# Mutating a minibinder against a bacterial RelE/ParE family toxin

The target, a type II toxin-antitoxin system toxin: MTFRVLFTKKAREMLRSISDRRIRAQIIQRVEKLAEEPEKQGKPLGSELAGYRSIRAVGQRYRIIYRVDRDEVQVLIIAVGIRRDRHRRDVYRLAQRLIQMGLLPPQNGGGQL

The starting binder, with 87 residues: SKVEEAFKELIIAVDLGNGEAAIDAYIEMVLENLDKALELLKSAYQWYLENREEFGGEDQEDWKEDTEFFKSLVEIAEMQVAYRDSQ

Computed backbone of the complex, before any changes:
């Protein structure tokens, strides 16, 4: 069974934002392979997003998020991006922003919990 | 619902490694409904704990990073609830 592969408008914009033409071409090549057995590739995304899956591309640094629609026999590409370490730096930035918004109390040293 | 739509954006942002999008989605969730946001974040954290096997050998660092991130988000949301309730 061969699935039709389509991009959302948002996913096309994300792909266009990648300035390196070779990277875009490699992503498209990887996406084209989703026409065959798309549910046997990649990994699932969280329990709240049934049917959403993620694959790696371009030397394992890029992620492609897609949704499989069995009834329509199609794969919809939802998002494309380069994966970076989201460790403590992102958590720290979130906490700072919440403090600025008055949604967390100011702290005097960090390191809570 | 709007909080559930933002939660979908959060899950996607986390998988993409897009920290700015994840922060924006989290903030949208908690501004819309902090109590529901905490419930959804706990469900995401629990999903990661129960589904390590869905992450192959290449994806084990992703599993670890994402699990720790959702744990941190739950903790931050719990702190927000405590702060709100202390007001």
């Amino acid at each position: 069974m061969t699935f039709r592969v389509l991009f959302t408008k948002k996913a096309r914009e994300m792909l266009r934002s990648i300035s390196d033409r070779r990277i875009r071409a490699q992503i498209i090549q990887r996406v084209e392979k989703l026409a065959e057995e798309p549910e046997k590739q990649g990994k699932p995304l969280g329990s709240e997003l049934a049917g959403y899956r993620s694959i790696r591309a371009v030397g394992q640094r890029y992620r492609i998020i897609y949704r499989v629609d069995r009834d329509e026999v199609q794969v919809l590409i939802i998002a494309v991006g380069i994966r970076r370490d989201r460790h403590r730096r992102d958590v720290y930035r979130l906490a700072q922003r919440l403090i600025q918004m008055g949604l967390l109390p100011p702290q005097n040293g960090g390191g809570q919990l | 619902s709007k909080v559930e739509e933002a939660f979908k954006e959060l899950i996607i942002a986390v998988d993409l490694g897009n920290g700015e999008a994840a922060i924006d989605a989290y903030i949208e969730m908690v501004l819309e409904n902090l109590d529901k946001a905490l419930e959804l974040l706990k469900s995401a954290y629990q999903w990661y704990l129960e589904n390590r096997e869905e992450f192959g050998g290449e994806d084990q660092e992703d599993w670890k990073e994402d699990t720790e991130f959702f744990k941190s988000l739950v903790e931050i949301a719990e702190m927000q609830v405590a702060y709100r309730d202390s007001q």

The site on the target spans a basic patch (K43, R56, R63, R83), a loop carrying L45 and L49, and a stretch of leucines from L94 to L104. Every structure and outcome here is computed, and nothing has been measured.

## E4K/E54A/Y83F

Assuming this candidate were built, would it outbind the starting design? Most likely, yes, the prediction says, so all three mutations stay. In helix 1, K4 brushes the target's E48, where E4 had no steady partner. In helix 3, A54 still rests on the target's P44, and in helix 4, F83 keeps the tyrosine's contacts with target L103, L104 and P105. Removing an acid near E48 may help, but the mutations arrive together.

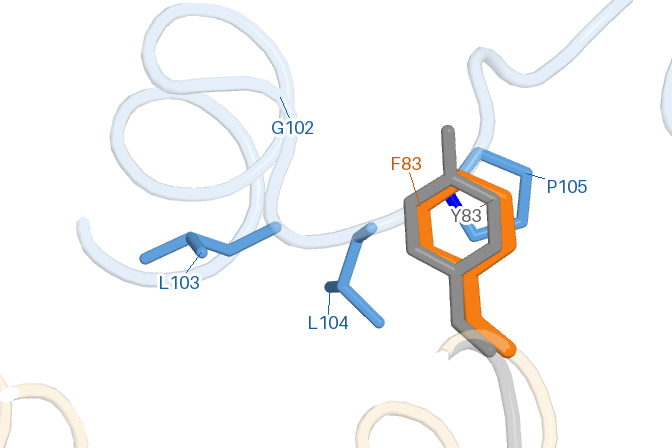
Y83F beside target L103, L104 and P105, with the old side chain gray, the new one orange and target residues blue. Only one of the repeated predictions is pictured each time, with dashes for its possible hydrogen bonds; the discussion ignores those that don't recur across predictions.

## E65R

Compared with the best design so far, does E65R improve binding? No, predicted binding declines sharply. E65, in helix 4, forms a salt bridge with the target's R83 and lies against its D85. The arginine candidate cannot be placed with confidence, so repulsion from R83 is only a plausible explanation.

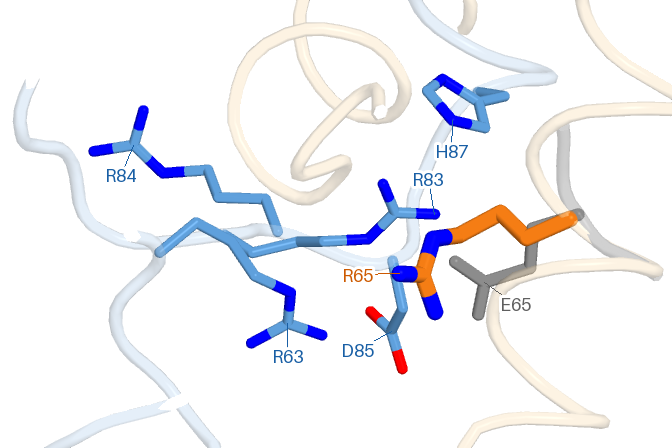
E65R laid onto the earlier pose, near target R83, D85 and H87.

## E20H

How does E20H alter recognition of the target? Predicted recognition becomes far worse. E20, in helix 2, pairs with the target's R93, and a mostly neutral histidine would give up that attraction. With no reliable pose for this candidate, the cause remains uncertain.

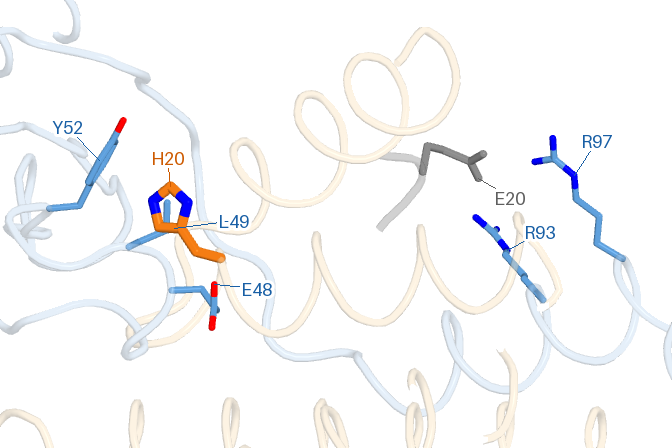
E20H laid onto the earlier pose, near target R93 and R97.

## F83Y

What does restoring the tyrosine do to the strength of the complex? Nothing notable in the prediction, so F83 stays. Either ring lies against the target's L103, L104 and P105. The hydroxyl seems unimportant, which points to E4K, E54A or both for the earlier gain.

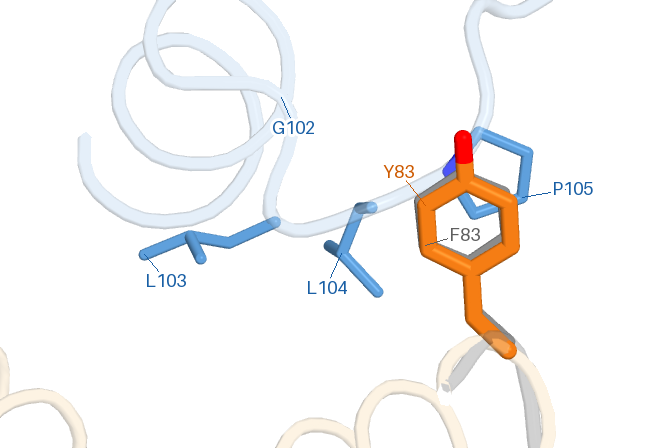
F83Y against target L103, L104 and P105.

## D66S

Would a D66S candidate beat the best design so far? Probably not; it is predicted to fall short. D66, in helix 4, makes a salt bridge to the target's R83 and a hydrogen bond to its H87. Short, uncharged serine holds neither, suggesting that this spot needs charge or reach.

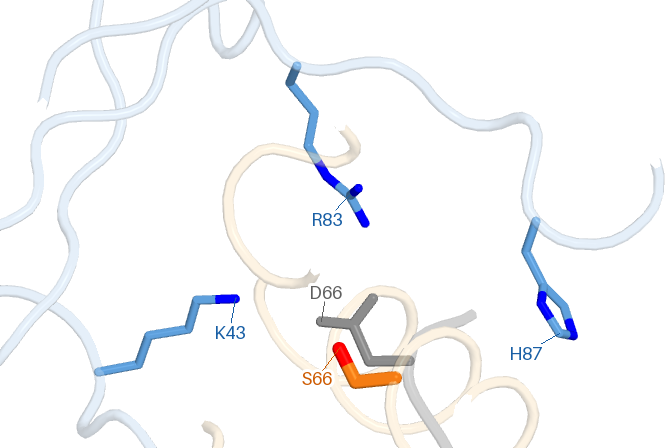
D66S near target K43, R83 and H87.

## D15Y/D66Q/F69L

Does this trio improve binding? No, computed binding falls steeply. In helix 1, Y15 hydrogen-bonds to the target's K43 and S54 but gives up the aspartate's salt bridge to K43. In helix 4, Q66 loses its bridge to target R83, and the smaller L69 keeps target H87 while leaving D90 and V91. Stripping acids from a basic patch is a likely cost, though the blame cannot be divided.

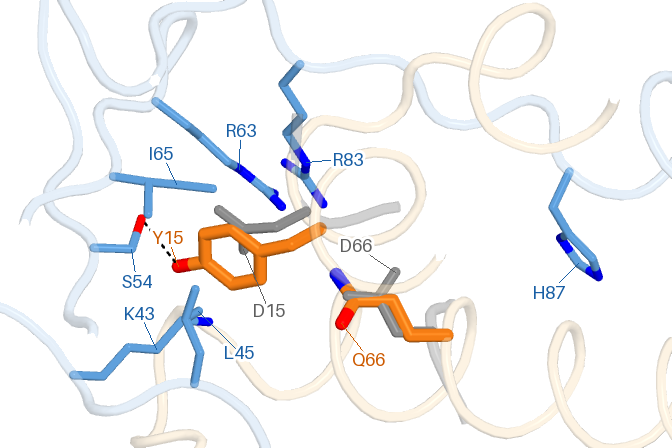
D15Y and D66Q among target K43, S54, R63 and R83.

## D24R/E65L/D66E

How do these mutations alter recognition? It is predicted to be about unchanged, and none is kept. R24, in helix 2, loses the aspartate's salt bridge to target R97. L65 still touches target D85 but cannot pair with R83, while E66 bridges to both R83 and K43. The lost bridges may be dispensable, or E66 may compensate.

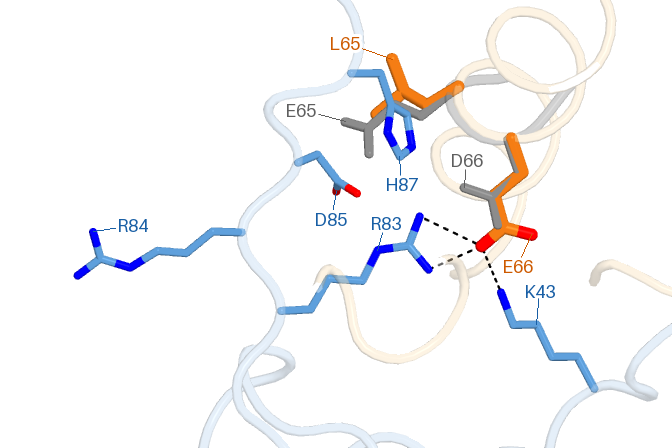
D66E and E65L near target K43, R83 and D85.

## E28K

What does E28K do to the complex? Its modelled strength hardly moves. Neither side chain at this helix 2 position has a steady target partner. The binder's D66 also loses its hydrogen bond to target H87, hinting that this bond matters little.

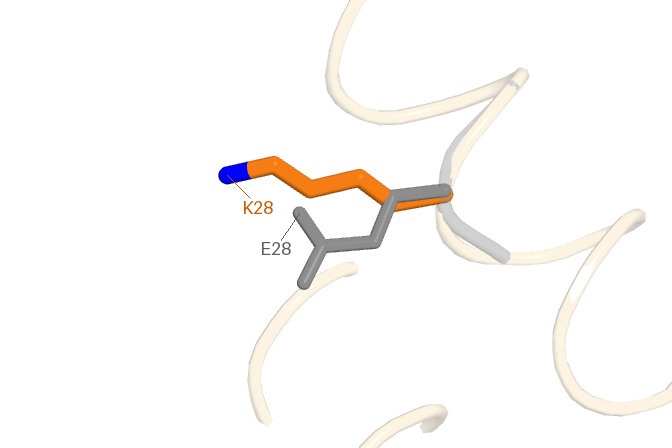
E28K, with no target residue close enough to draw.

## G19I

Would G19I outdo the best design so far? Probably not; they are predicted to be even. G19, in helix 2, only grazes the target's D90, whereas isoleucine presses against it. A hydrocarbon offers an acid little, and the binder's I27 loses contact with target L94, so gains and losses may cancel.

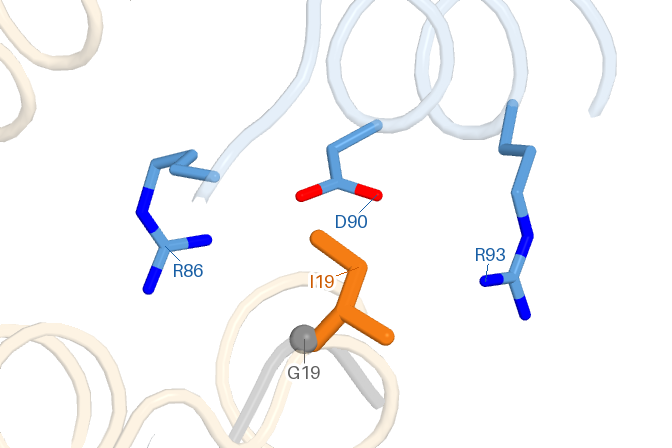
G19I beside target R86, D90 and R93.

## D66Q

Does D66Q alone improve binding? No, predicted binding declines. Glutamine has reach and can hydrogen-bond, yet it keeps neither of the aspartate's target partners, R83 and H87. Read alongside serine and glutamate, this suggests that negative charge is what position 66 needs.

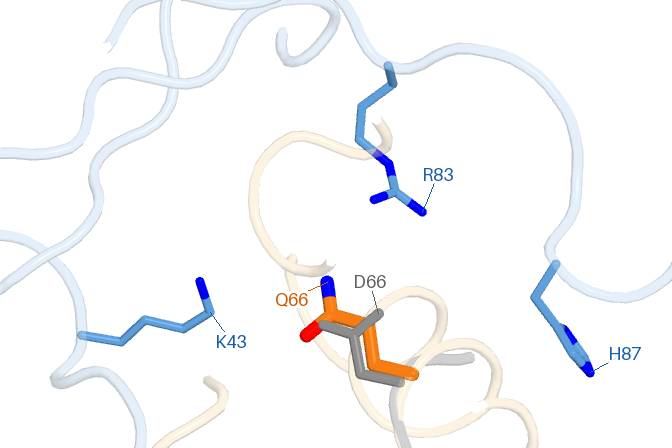
D66Q near target K43, R83 and H87.

## L16W/W47N/F55G

How do these mutations change recognition? The prediction is far worse. L16, in helix 1, nestles against the target's R63, I65, A79 and V80. W47, in helix 3, covers target P44 through S47, and F55, in a loop, leans on target K43. Tryptophan may crowd the first site while the other mutations remove broad rings, but no trustworthy pose emerges to test that.

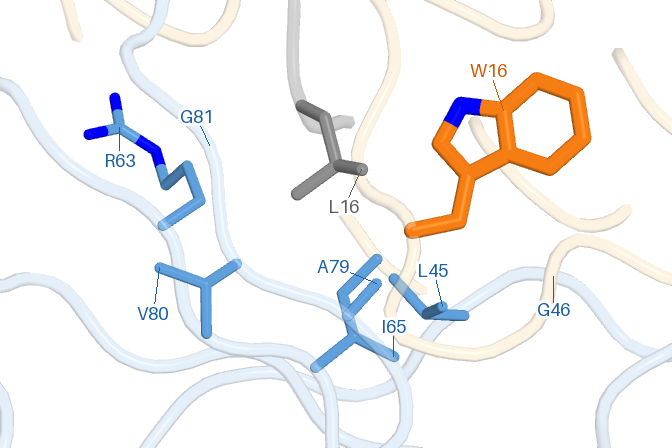
L16W laid onto the earlier pose, among target R63, I65, A79 and V80.

## I27W/D59E/D62E

What does this set do to the complex? It greatly weakens it in the model. In helix 2, W27 adds target L98 and L103 to the isoleucine's L94, R97 and M101. In helix 4, E59 keeps its bridge to target R56 but leaves K43, and E62 retains bridges to R56 and R63 while losing those to K43 and R83. Longer acids may fit this network poorly, or the tryptophan may be too bulky.

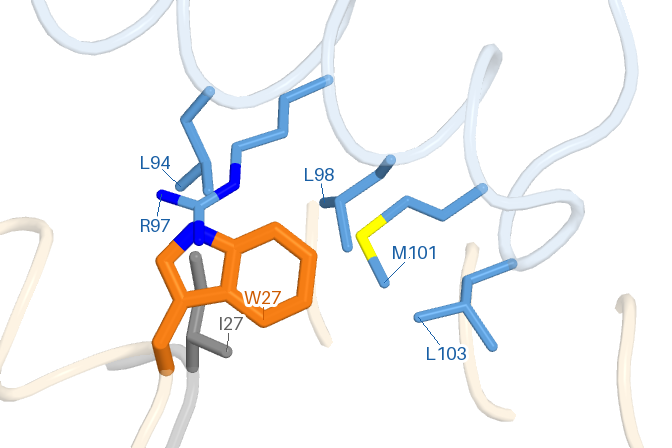
I27W against target L94, R97, L98, M101 and L103.

## E65M

Would E65M bind more tightly than the best design so far? Probably not; the prediction has them level. Methionine trades the salt bridge to target R83 for contact with H87, and stays against D85 without a competing charge. Position 65 appears to tolerate neutral side chains, so a lost bridge alone hardly explains the arginine result.

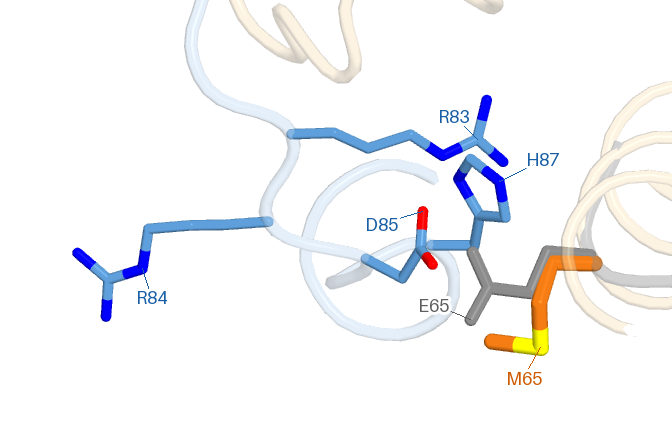
E65M beside target R83, D85 and H87.

## Q80S

Does Q80S improve binding? No, predicted binding is on a par, and Q80 stays. The glutamine, in helix 4, lies against the target's L98 and L104. Serine exchanges that packing for a hydrogen bond to the backbone of target L103, apparently an even trade.

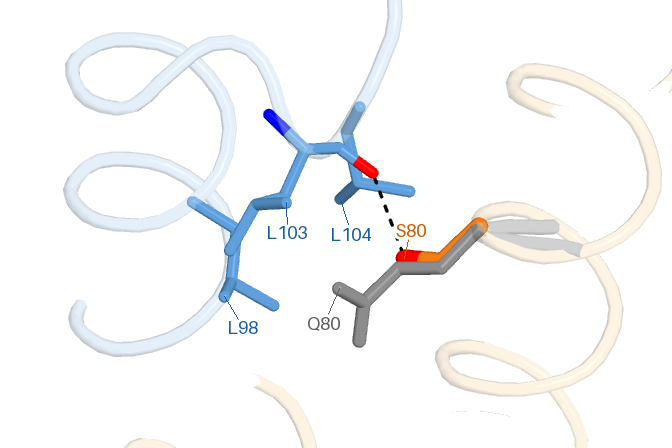
Q80S near target L98, L103 and L104.

## F7L/Q80M/F83Y

How does this combination alter recognition? Predicted recognition improves, and all three mutations are carried forward. In helix 1, L7 only skims the target's E48, on which the phenylalanine rested. M80 adds target L103 to L98 and L104, while Y83 keeps the same neighbours as F83. Methionine suits a leucine surface and F83Y alone was neutral, but F7L could equally contribute.

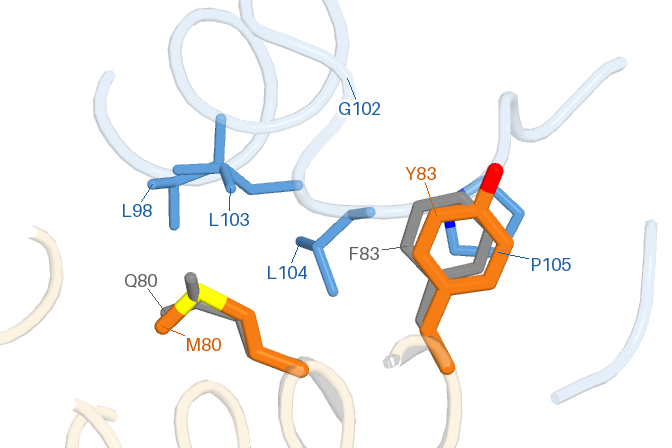
F83Y and Q80M against target L98, L103, L104 and P105.

## A44Q

What does A44Q do to the complex? It is predicted to strengthen it, and the mutation is kept. A44, in helix 3, has no steady target contact, whereas glutamine reaches the backbone of the target's L45 with a hydrogen bond. That bond plausibly explains the gain, perhaps helped by the binder's K4 settling against target E48.

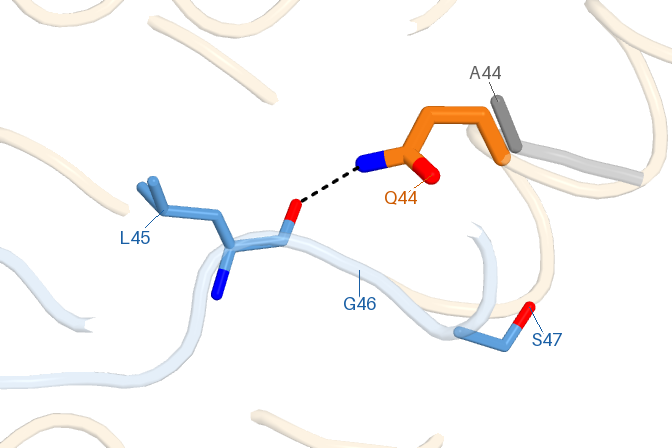
A44Q beside target L45, G46 and S47.

## The resulting design

The best design overall carries E4K/F7L/A44Q/E54A/Q80M. It has a confidently modelled interface and is predicted to bind far better than the start.

Its sequence: SKVKEALKELIIAVDLGNGEAAIDAYIEMVLENLDKALELLKSQYQWYLENREAFGGEDQEDWKEDTEFFKSLVEIAEMMVAYRDSQ

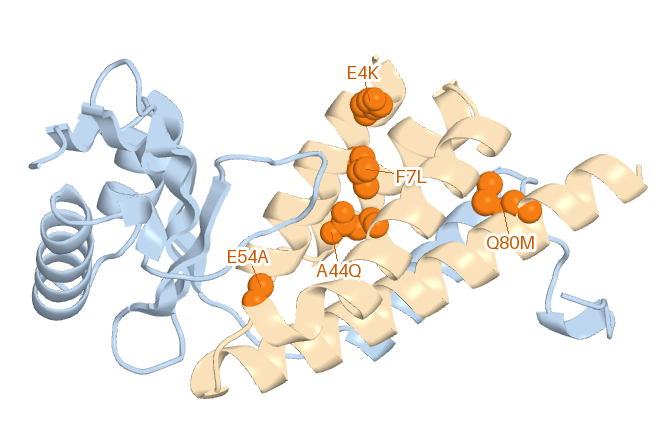
The final complex, with the target pale blue, the binder pale orange and side chains that differ from the start as orange spheres.

## What this target wants

The predictions favor acids facing the target's K43, R56, R63 and R83. The clearest case is binder position 66; aspartates at 15, 59 and 62 complete the network, though they were changed only in groups. Glutamate also fares much better than histidine at 20, even though its bridge to target R93 is absent from the final model.

Around these charges, the favored binder has hydrophobic side chains: L16 against target I65, W47 over the P44 loop, F69 on V91, and I27, M80 and an aromatic at 83 along the target's leucines. Glutamine at 44 adds a bond to the target's backbone, and lysine at 4 pairs with its E48.

The models argue against neutralising position 66, placing arginine at 65, or enlarging L16 or I27 together with the other changes tried alongside them. Extra contacts alone do not ensure better predicted binding.